# A nanobody against an AraC effector-binding domain

The binder covers a surface of helices, strands and loops on an AraC effector-binding domain-containing protein from Pseudomonadota. All structures and outcomes here are computed, and none has been confirmed by experiment.

Target sequence: MHISTVTLPEMKLAGLPLAGPLSDLEADMPDIWSTFLERESELGETNGLRYGVSLQDKHGVRIECIAAEVQDLNSLPPGMIGIRIPERRYAMLTHRGPVTRVQATYLTGYAAIEQLGMVQDEEGWRIERYDRRYTPALHDGNRPDNAYDILIPLL

Starting nanobody: EVQLVESGGGLVQPGGSLRLSCAASGRTDSILAVGWFRQAPGKGRELVASILPSYNYTYYPDSVEGRFTISRDNAKRMVYLQMNSLRAEDTAVYYCAALESPNFFGFKMYWGQGTQVTVSS

The two are predicted to dock like this:
Amino acid sequence: MHISTVTLPEMKLAGLPLAGPLSDLEADMPDIWSTFLERESELGETNGLRYGVSLQDKHGVRIECIAAEVQDLNSLPPGMIGIRIPERRYAMLTHRGPVTRVQATYLTGYAAIEQLGMVQDEEGWRIERYDRRYTPALHDGNRPDNAYDILIPLL
Amino acid sequence: EVQLVESGGGLVQPGGSLRLSCAASGRTDSILAVGWFRQAPGKGRELVASILPSYNYTYYPDSVEGRFTISRDNAKRMVYLQMNSLRAEDTAVYYCAALESPNFFGFKMYWGQGTQVTVSS
């Protein structure tokens, strides 16, 4: 697996939050993606990229936010939240293939981060970035040519 | 903390078989994925099998697919790698690895000590 480093500029994301234990997140994720895609036009014109942002408050509550990039965070549709992600460095992995195999991508990517001497920022937010290659609820997860990016924050 | 201990390595002739074992202890309830990696001299670590324990989803690269099988025994907290039709190029140190989510912000990777597999006539 090839792993690269990228610096992304500040991003303003708006989208739908989903909170709970991991099993609830996994069970509800398809419906939240469908709802987000139906409501995406409420954010105006977007760039076709969609994001899953893994958040956690200091009390251990797991939060995933399904979002798109917006120009500003001043007036959000009902039930959506705004996230400002500062400019920072990431290790970038690309998952390729059926999404049921993504554990191999994560295992290989974290191994490569260690081997290359990179240091994960364990308090930074992990990002999954989706596009026309694969977007949940739009594309069949079993396709052999699916792809999406995983961005792991670095110190 | 998660601790992983491999066993089952050794010397085997080409065409032979070995079964590697990985015993997990500690905080195993937050393990998301388990994999077997190998490292030949002068090379990086290469994933050769992975399993998602909650769903029994497996993955193998083309170099070993059809020859290697990963499996688990959750009651014993064991993960196994059955290696069949071994070749000289399978010679490496094999490591068990676990990806654990101690919190939602990041994942943490744990490694066993490694077990040597040598395929030689």

Residues are numbered sequentially along each chain, without an antibody numbering scheme. Every change is to the binder, and each candidate is built on and compared with the current lead, initially the starting nanobody.

## Ser50 to His, Ile51 to Thr, Phe105 to Tyr

This candidate and the current lead bind about equally: true or false? False; predicted binding is far worse. CDR2 residues 50 and 51 originally graze target Gln103, while Phe105 in CDR3 rests against target Gln56, Glu122 and Glu123. No reliable pose emerges, so the cause is unclear.

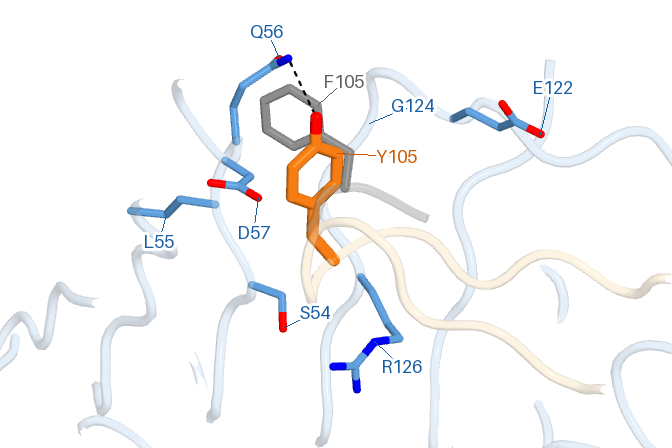
Phe105 to Tyr near target Gln56 and Glu122, with the old side chain gray, the new orange and target residues blue. These views use one predicted model apiece and draw its polar contacts as dashes; the text counts only contacts that most of the models share.

## Ser50 to Pro, Leu99 to Phe, Phe104 to Ile

How would this binder fare against the current lead? Likely far worse. In CDR3, Leu99 originally meets target Tyr106 and Tyr110, and Phe104 meets target Gln56. Proline may distort the strand at 50, but the new pose is too uncertain to tell.

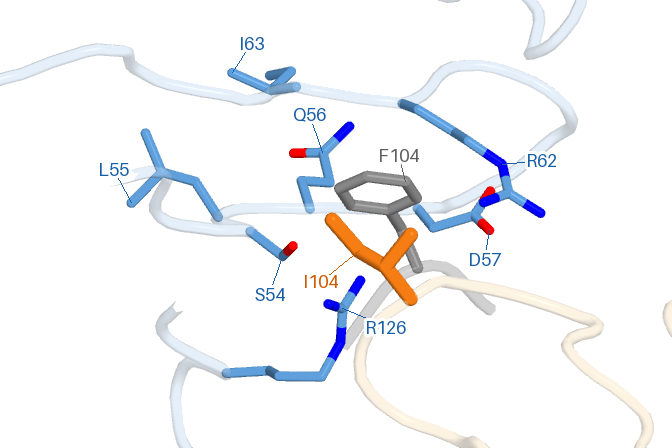
Phe104 to Ile, with target Gln56 and Arg62.

## Tyr55 to Val, Tyr57 to Arg, Leu99 to Arg

Is this a predicted improvement? No, a large step backward. In CDR2, Val55 cannot keep tyrosine's hydrogen bond to target Glu26, and residue 57 loses its backbone bond to target Gln103. Arg99 still meets target Tyr106 and Tyr110, but its charge may suit that aromatic patch poorly.

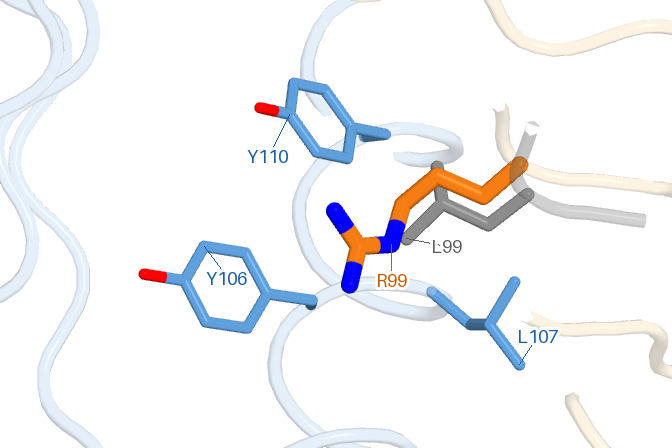
Leu99 to Arg, with target Tyr106, Leu107 and Tyr110.

## Gly35 to Leu, Phe104 to Tyr, Phe107 to His

Which way does predicted binding move? Sharply downward. Gly35 in CDR1 lies close to target Leu107, where leucine might crowd. Phe107 in CDR3 lies against target Tyr106, Tyr110 and Arg126, where histidine offers less nonpolar surface. Without a credible pose, both explanations are tentative.

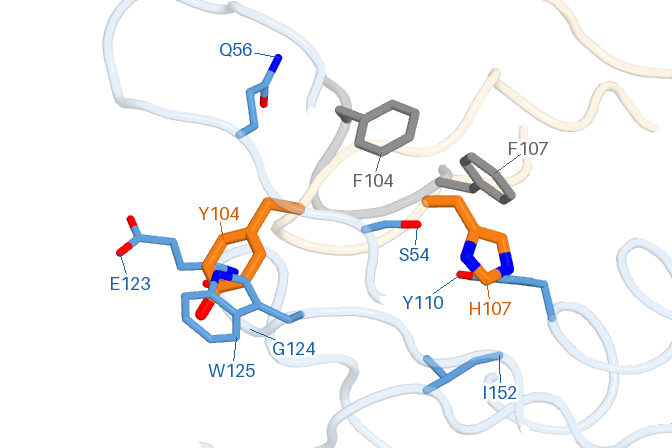
Phe107 to His and Phe104 to Tyr laid onto the earlier pose, with target Gln56 and Tyr110.

## Ser50 to Arg, Leu99 to Val, Phe105 to Ser

True or false: these changes leave binding about the same? False; the prediction is far worse. A long, charged side chain replaces the small serine beside target Ala104 and Leu107, while two hydrophobic CDR3 contact residues shrink. No dependable pose shows which matters.

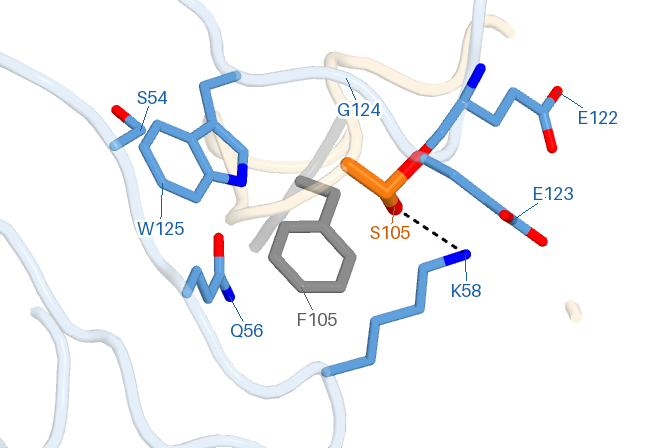
Phe105 to Ser, with target Gln56, Glu122 and Glu123.

## Leu32 to Phe, Tyr57 to Gly

How would a binder with this pair compare? Likely on par, so the current lead stays. Gly57 keeps the backbone bond to target Gln103 but leaves target Thr100, and Tyr55 loses its hydrogen bond. In CDR1, the larger Phe32 reaches target Gln103 and Tyr106, perhaps compensating.

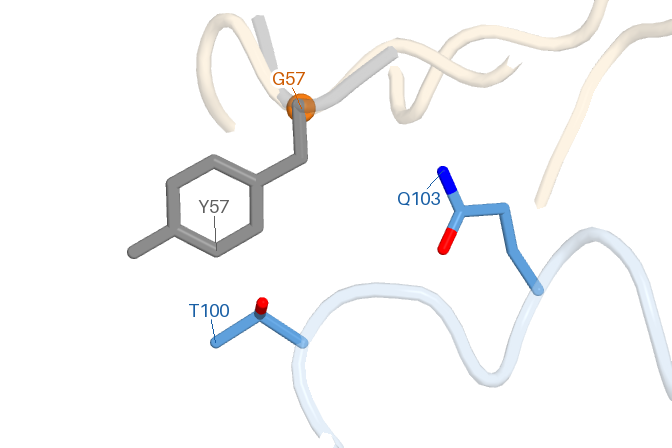
Tyr57 to Gly, with target Thr100 and Gln103.

## Gly35 to Ser, Tyr55 to Trp, Ser101 to Pro

Should we expect an improvement? No, a major setback is predicted. The changes remove two hydroxyls that bond to the target, Tyr55's to Glu26 and Ser101's to Arg62. Those losses may contribute, though the candidate has no trustworthy pose.

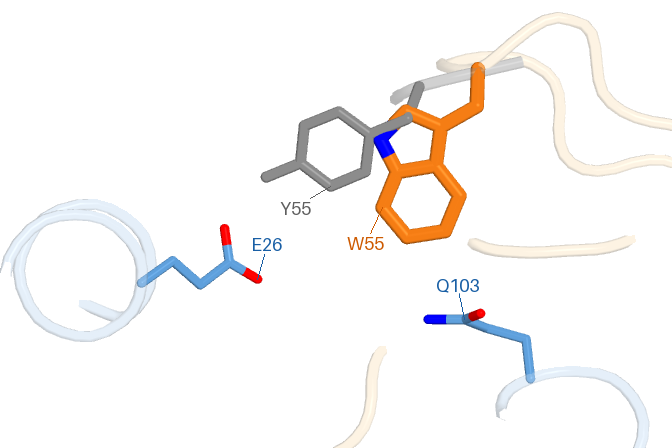
Tyr55 to Trp, with target Glu26 and Gln103.

## Tyr57 to Leu, Leu99 to Thr

In which direction does modelled binding go? Steeply down. The pose shifts, Leu57 only brushes target Thr100, and Thr99 trades target Tyr106 and Tyr110 for Leu107. Since position 57 tolerates glycine alongside Phe32, the shorter, more polar residue at 99 is the likelier cause.

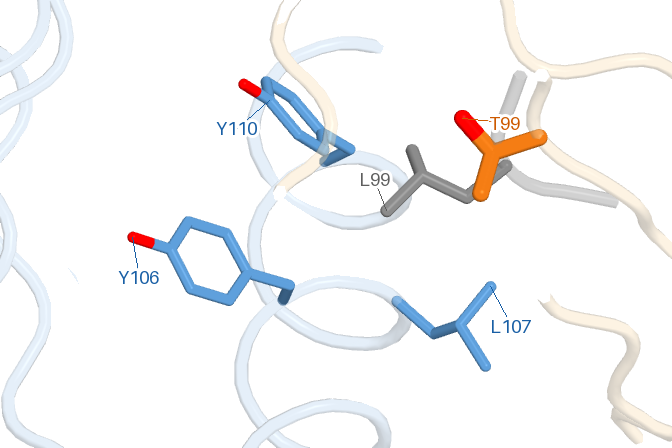
Leu99 to Thr, with target Tyr106, Leu107 and Tyr110.

## Gly35 to Val, Ile51 to Leu, Tyr59 to Phe

Suppose this candidate is said to match the current lead: does that hold? No; it is predicted to bind far worse, with no convincing pose. Tyr59 in CDR2 originally covers target Arg101 and Ala104. Its change and that at 51 are conservative, casting suspicion on added bulk at 35.

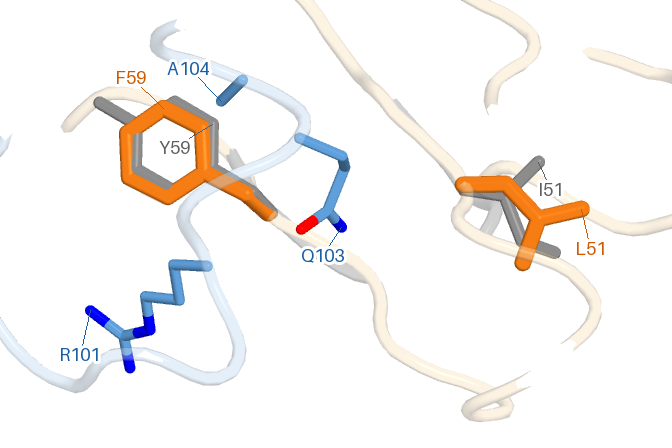
Tyr59 to Phe and Ile51 to Leu laid onto the earlier pose, with target Arg101, Gln103 and Ala104.

## Ser50 to Tyr, Tyr59 to Ser, Phe104 to Tyr

How would this binder perform? Likely much worse. Tyr50 presses against target Ala104 and Leu107, Ser59 loses steady contact, and Tyr104 leaves target Gln56 for the area around Glu26 and Glu64. The pose shifts, possibly because the ring at 50 displaces the binder.

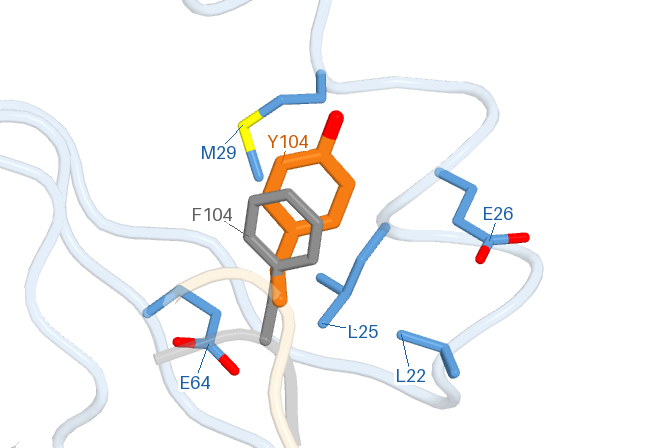
Phe104 to Tyr, with the old binder laid onto the new pose, near target Glu26 and Glu64.

## Asn103 to Glu, Met109 to Ile

Does the prediction improve? No, it is roughly equal, and neither CDR3 change is kept. Residue 103 only skims the target either way. Ile109 loses methionine's contact with target Leu107 but still covers Tyr110 and Ala111, which may be enough.

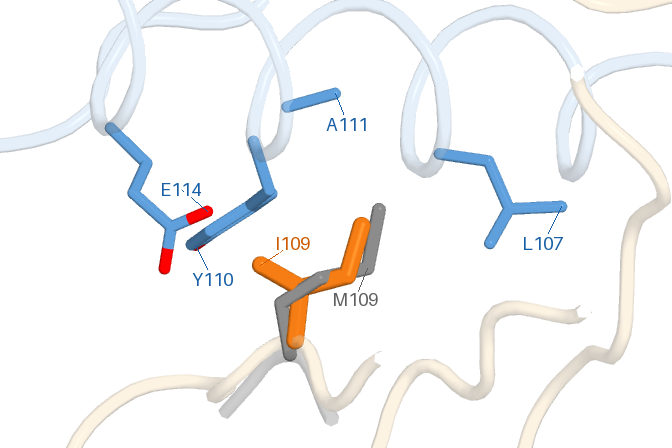
Met109 to Ile, with target Leu107, Tyr110 and Ala111.

## Ala33 to Gly, Tyr59 to Met

Does computed binding rise or fall? It falls heavily. Met59 preserves the contacts with target Arg101 and Ala104, but Gly33 in CDR1 lacks the methyl that touches target Gln103 and Leu107. That gap may loosen the fit, as Tyr55 and Phe107 also lose hydrogen bonds.

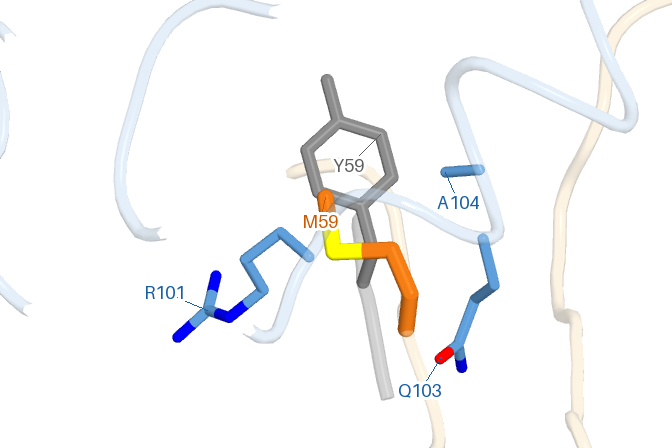
Tyr59 to Met, with target Arg101 and Ala104.

## Asn103 to Phe, Phe104 to Thr

This pair makes little difference to binding: true or false? True in the prediction, so the current lead stands. Thr104 largely gives up target Gln56, while Phe103 picks up target Gly60. The ring at 104 appears replaceable, at least in this pairing.

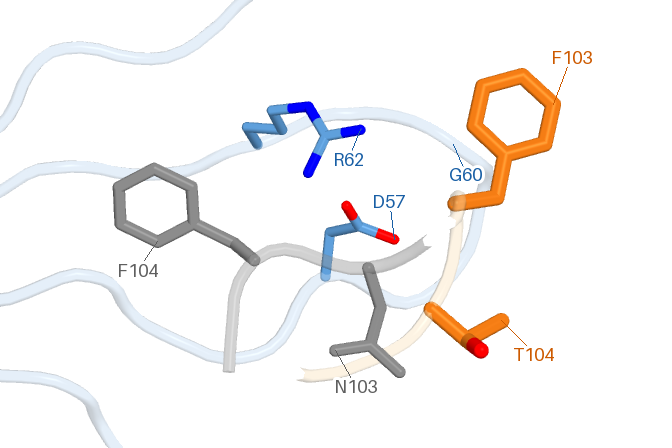
Phe104 to Thr and Asn103 to Phe, with the old binder laid onto the new pose, near target Gly60 and Arg62.

## Phe104 to Ser, Gly106 to Asn

How would this version fare? Likely better, and it becomes the current lead. Ser104 exchanges target Gln56 for hydrogen bonds to the backbone of target Leu55 and to Arg126, and also touches Arg62. Asn106 settles against target Glu122, which glycine only grazes. Small polar side chains seem to suit this polar surface, though neither change is tested alone.

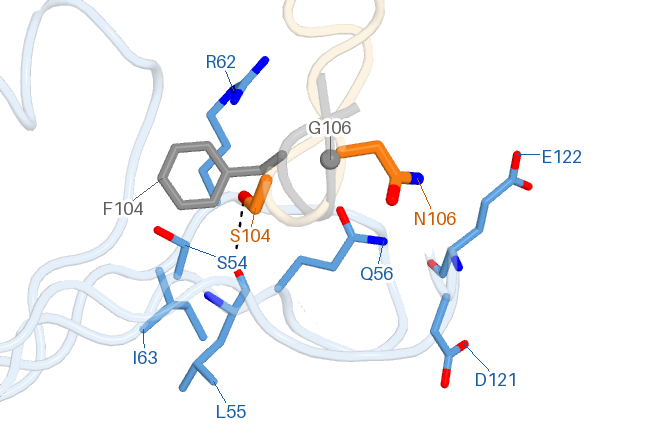
Phe104 to Ser and Gly106 to Asn, with target Leu55, Arg62 and Glu122.

## Leu52 to Val, Pro102 to Leu, Phe105 to Gly

Is this expected to improve on the current lead? Yes, and all three changes carry forward. Val52 retains contact with target Gln103, and Leu102 reaches target Glu122, where proline makes no steady contact. Gly105 gives up packing against target residues 54 to 56 and Trp125, gaining a backbone bond to Arg126.

Ser104 loses its hold on target Leu55 and Arg62, while Ser101 and the Asn103 backbone now bond to target Asp57. Removing a proline and adding a glycine plausibly lets CDR3 settle differently, but the credit is shared.

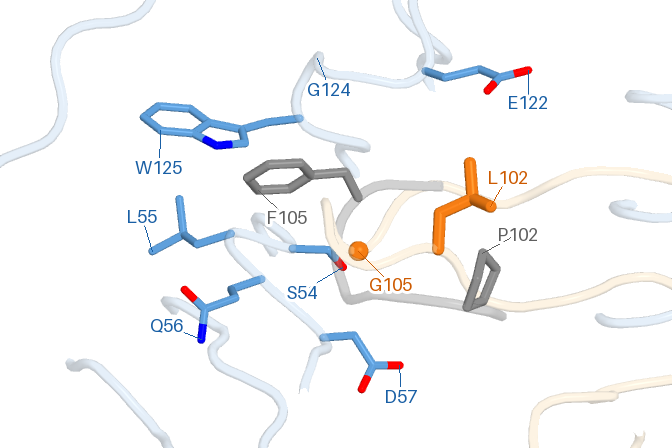
Phe105 to Gly and Pro102 to Leu, with target Gln56, Glu122 and Trp125.

## Leu32 to Ile, Asn106 to Ser, Phe107 to Pro

Which way does binding move in the prediction? Downward, so the changes are dropped. Residue 32 stays marginal. Asn106 bonds to target Tyr110, Gln120 and the backbones of Asp121 and Gly124; serine keeps only the Gln120 bond. Pro107 still touches target Tyr110 but loses Tyr106, Arg126 and both backbone bonds. Together these losses probably loosen CDR3.

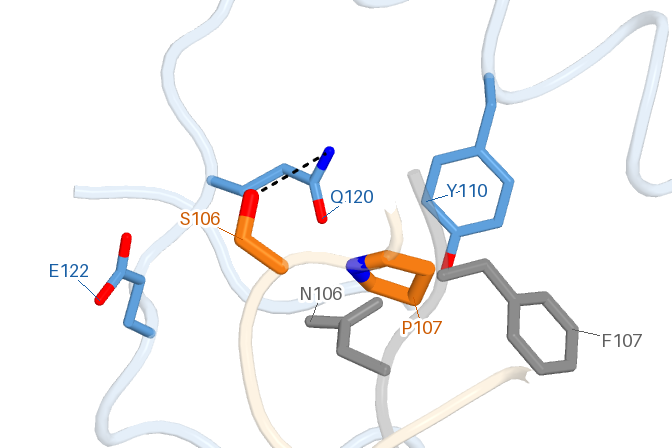
Asn106 to Ser and Phe107 to Pro, with the old binder laid onto the new pose, near target Tyr110, Gln120 and Glu122.

## Asn103 to Glu, Phe107 to Arg

True or false: this candidate binds about as well as the current lead? True, as modelled, and it is not adopted. Glu103 keeps the bond to target Asp57, which uses only backbone atoms. Arg107 still lies against target Tyr106 and Tyr110 and gains a bond to Gln103, perhaps offset by the like charge of nearby target Arg126.

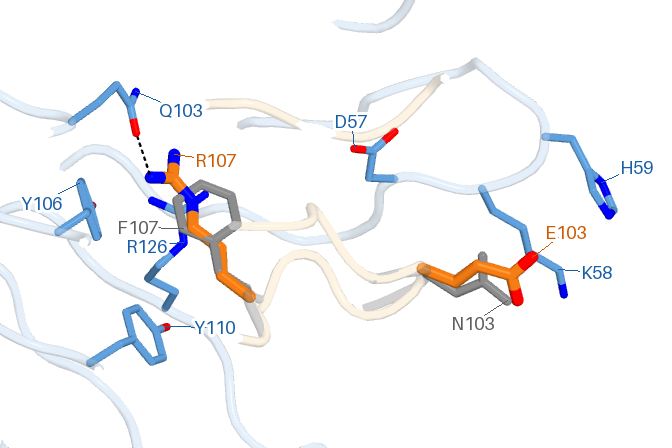
Phe107 to Arg and Asn103 to Glu, with target Asp57, Tyr106, Tyr110 and Arg126.

## What the predictions favor

The best design carries Leu52 to Val, Pro102 to Leu, Phe104 to Ser, Phe105 to Gly and Gly106 to Asn. Its modelled interface is confident, and its predicted binding is far better than the starting nanobody's.

Final nanobody: EVQLVESGGGLVQPGGSLRLSCAASGRTDSILAVGWFRQAPGKGRELVASIVPSYNYTYYPDSVEGRFTISRDNAKRMVYLQMNSLRAEDTAVYYCAALESLNSGNFKMYWGQGTQVTVSS

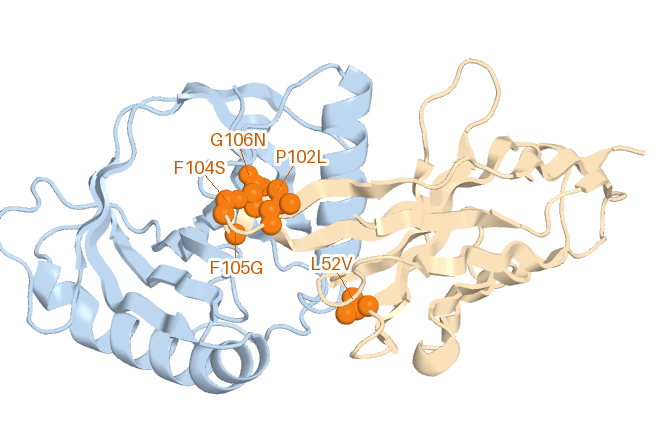
The final complex, with the target pale blue, the binder pale orange and side chains that differ from the start as orange spheres.

The predictions favor nonpolar cover for the target helix from Gln103 to Ala111, supplied by binder Ala33, Phe37, Leu47, Leu99, Phe107 and Met109. Position 109 tolerates isoleucine, and 107 seems to need a sizeable side chain against target Tyr106 and Tyr110. At the edges, binder Tyr55 and Trp111 hydrogen-bond to target Glu26 and Glu114.

Against the target's polar strands and Gln120 to Arg126 stretch, they favor small or polar CDR3 residues: Ser101, Ser104, Gly105 and Asn106, with Leu102 and Lys108 against target Glu122. Position 103 is permissive.

They argue against enlarging binder Gly35 or Ser50, replacing Leu99, trimming Ala33 or placing proline at 107. Each warning comes from combined changes, so none is established for a single residue.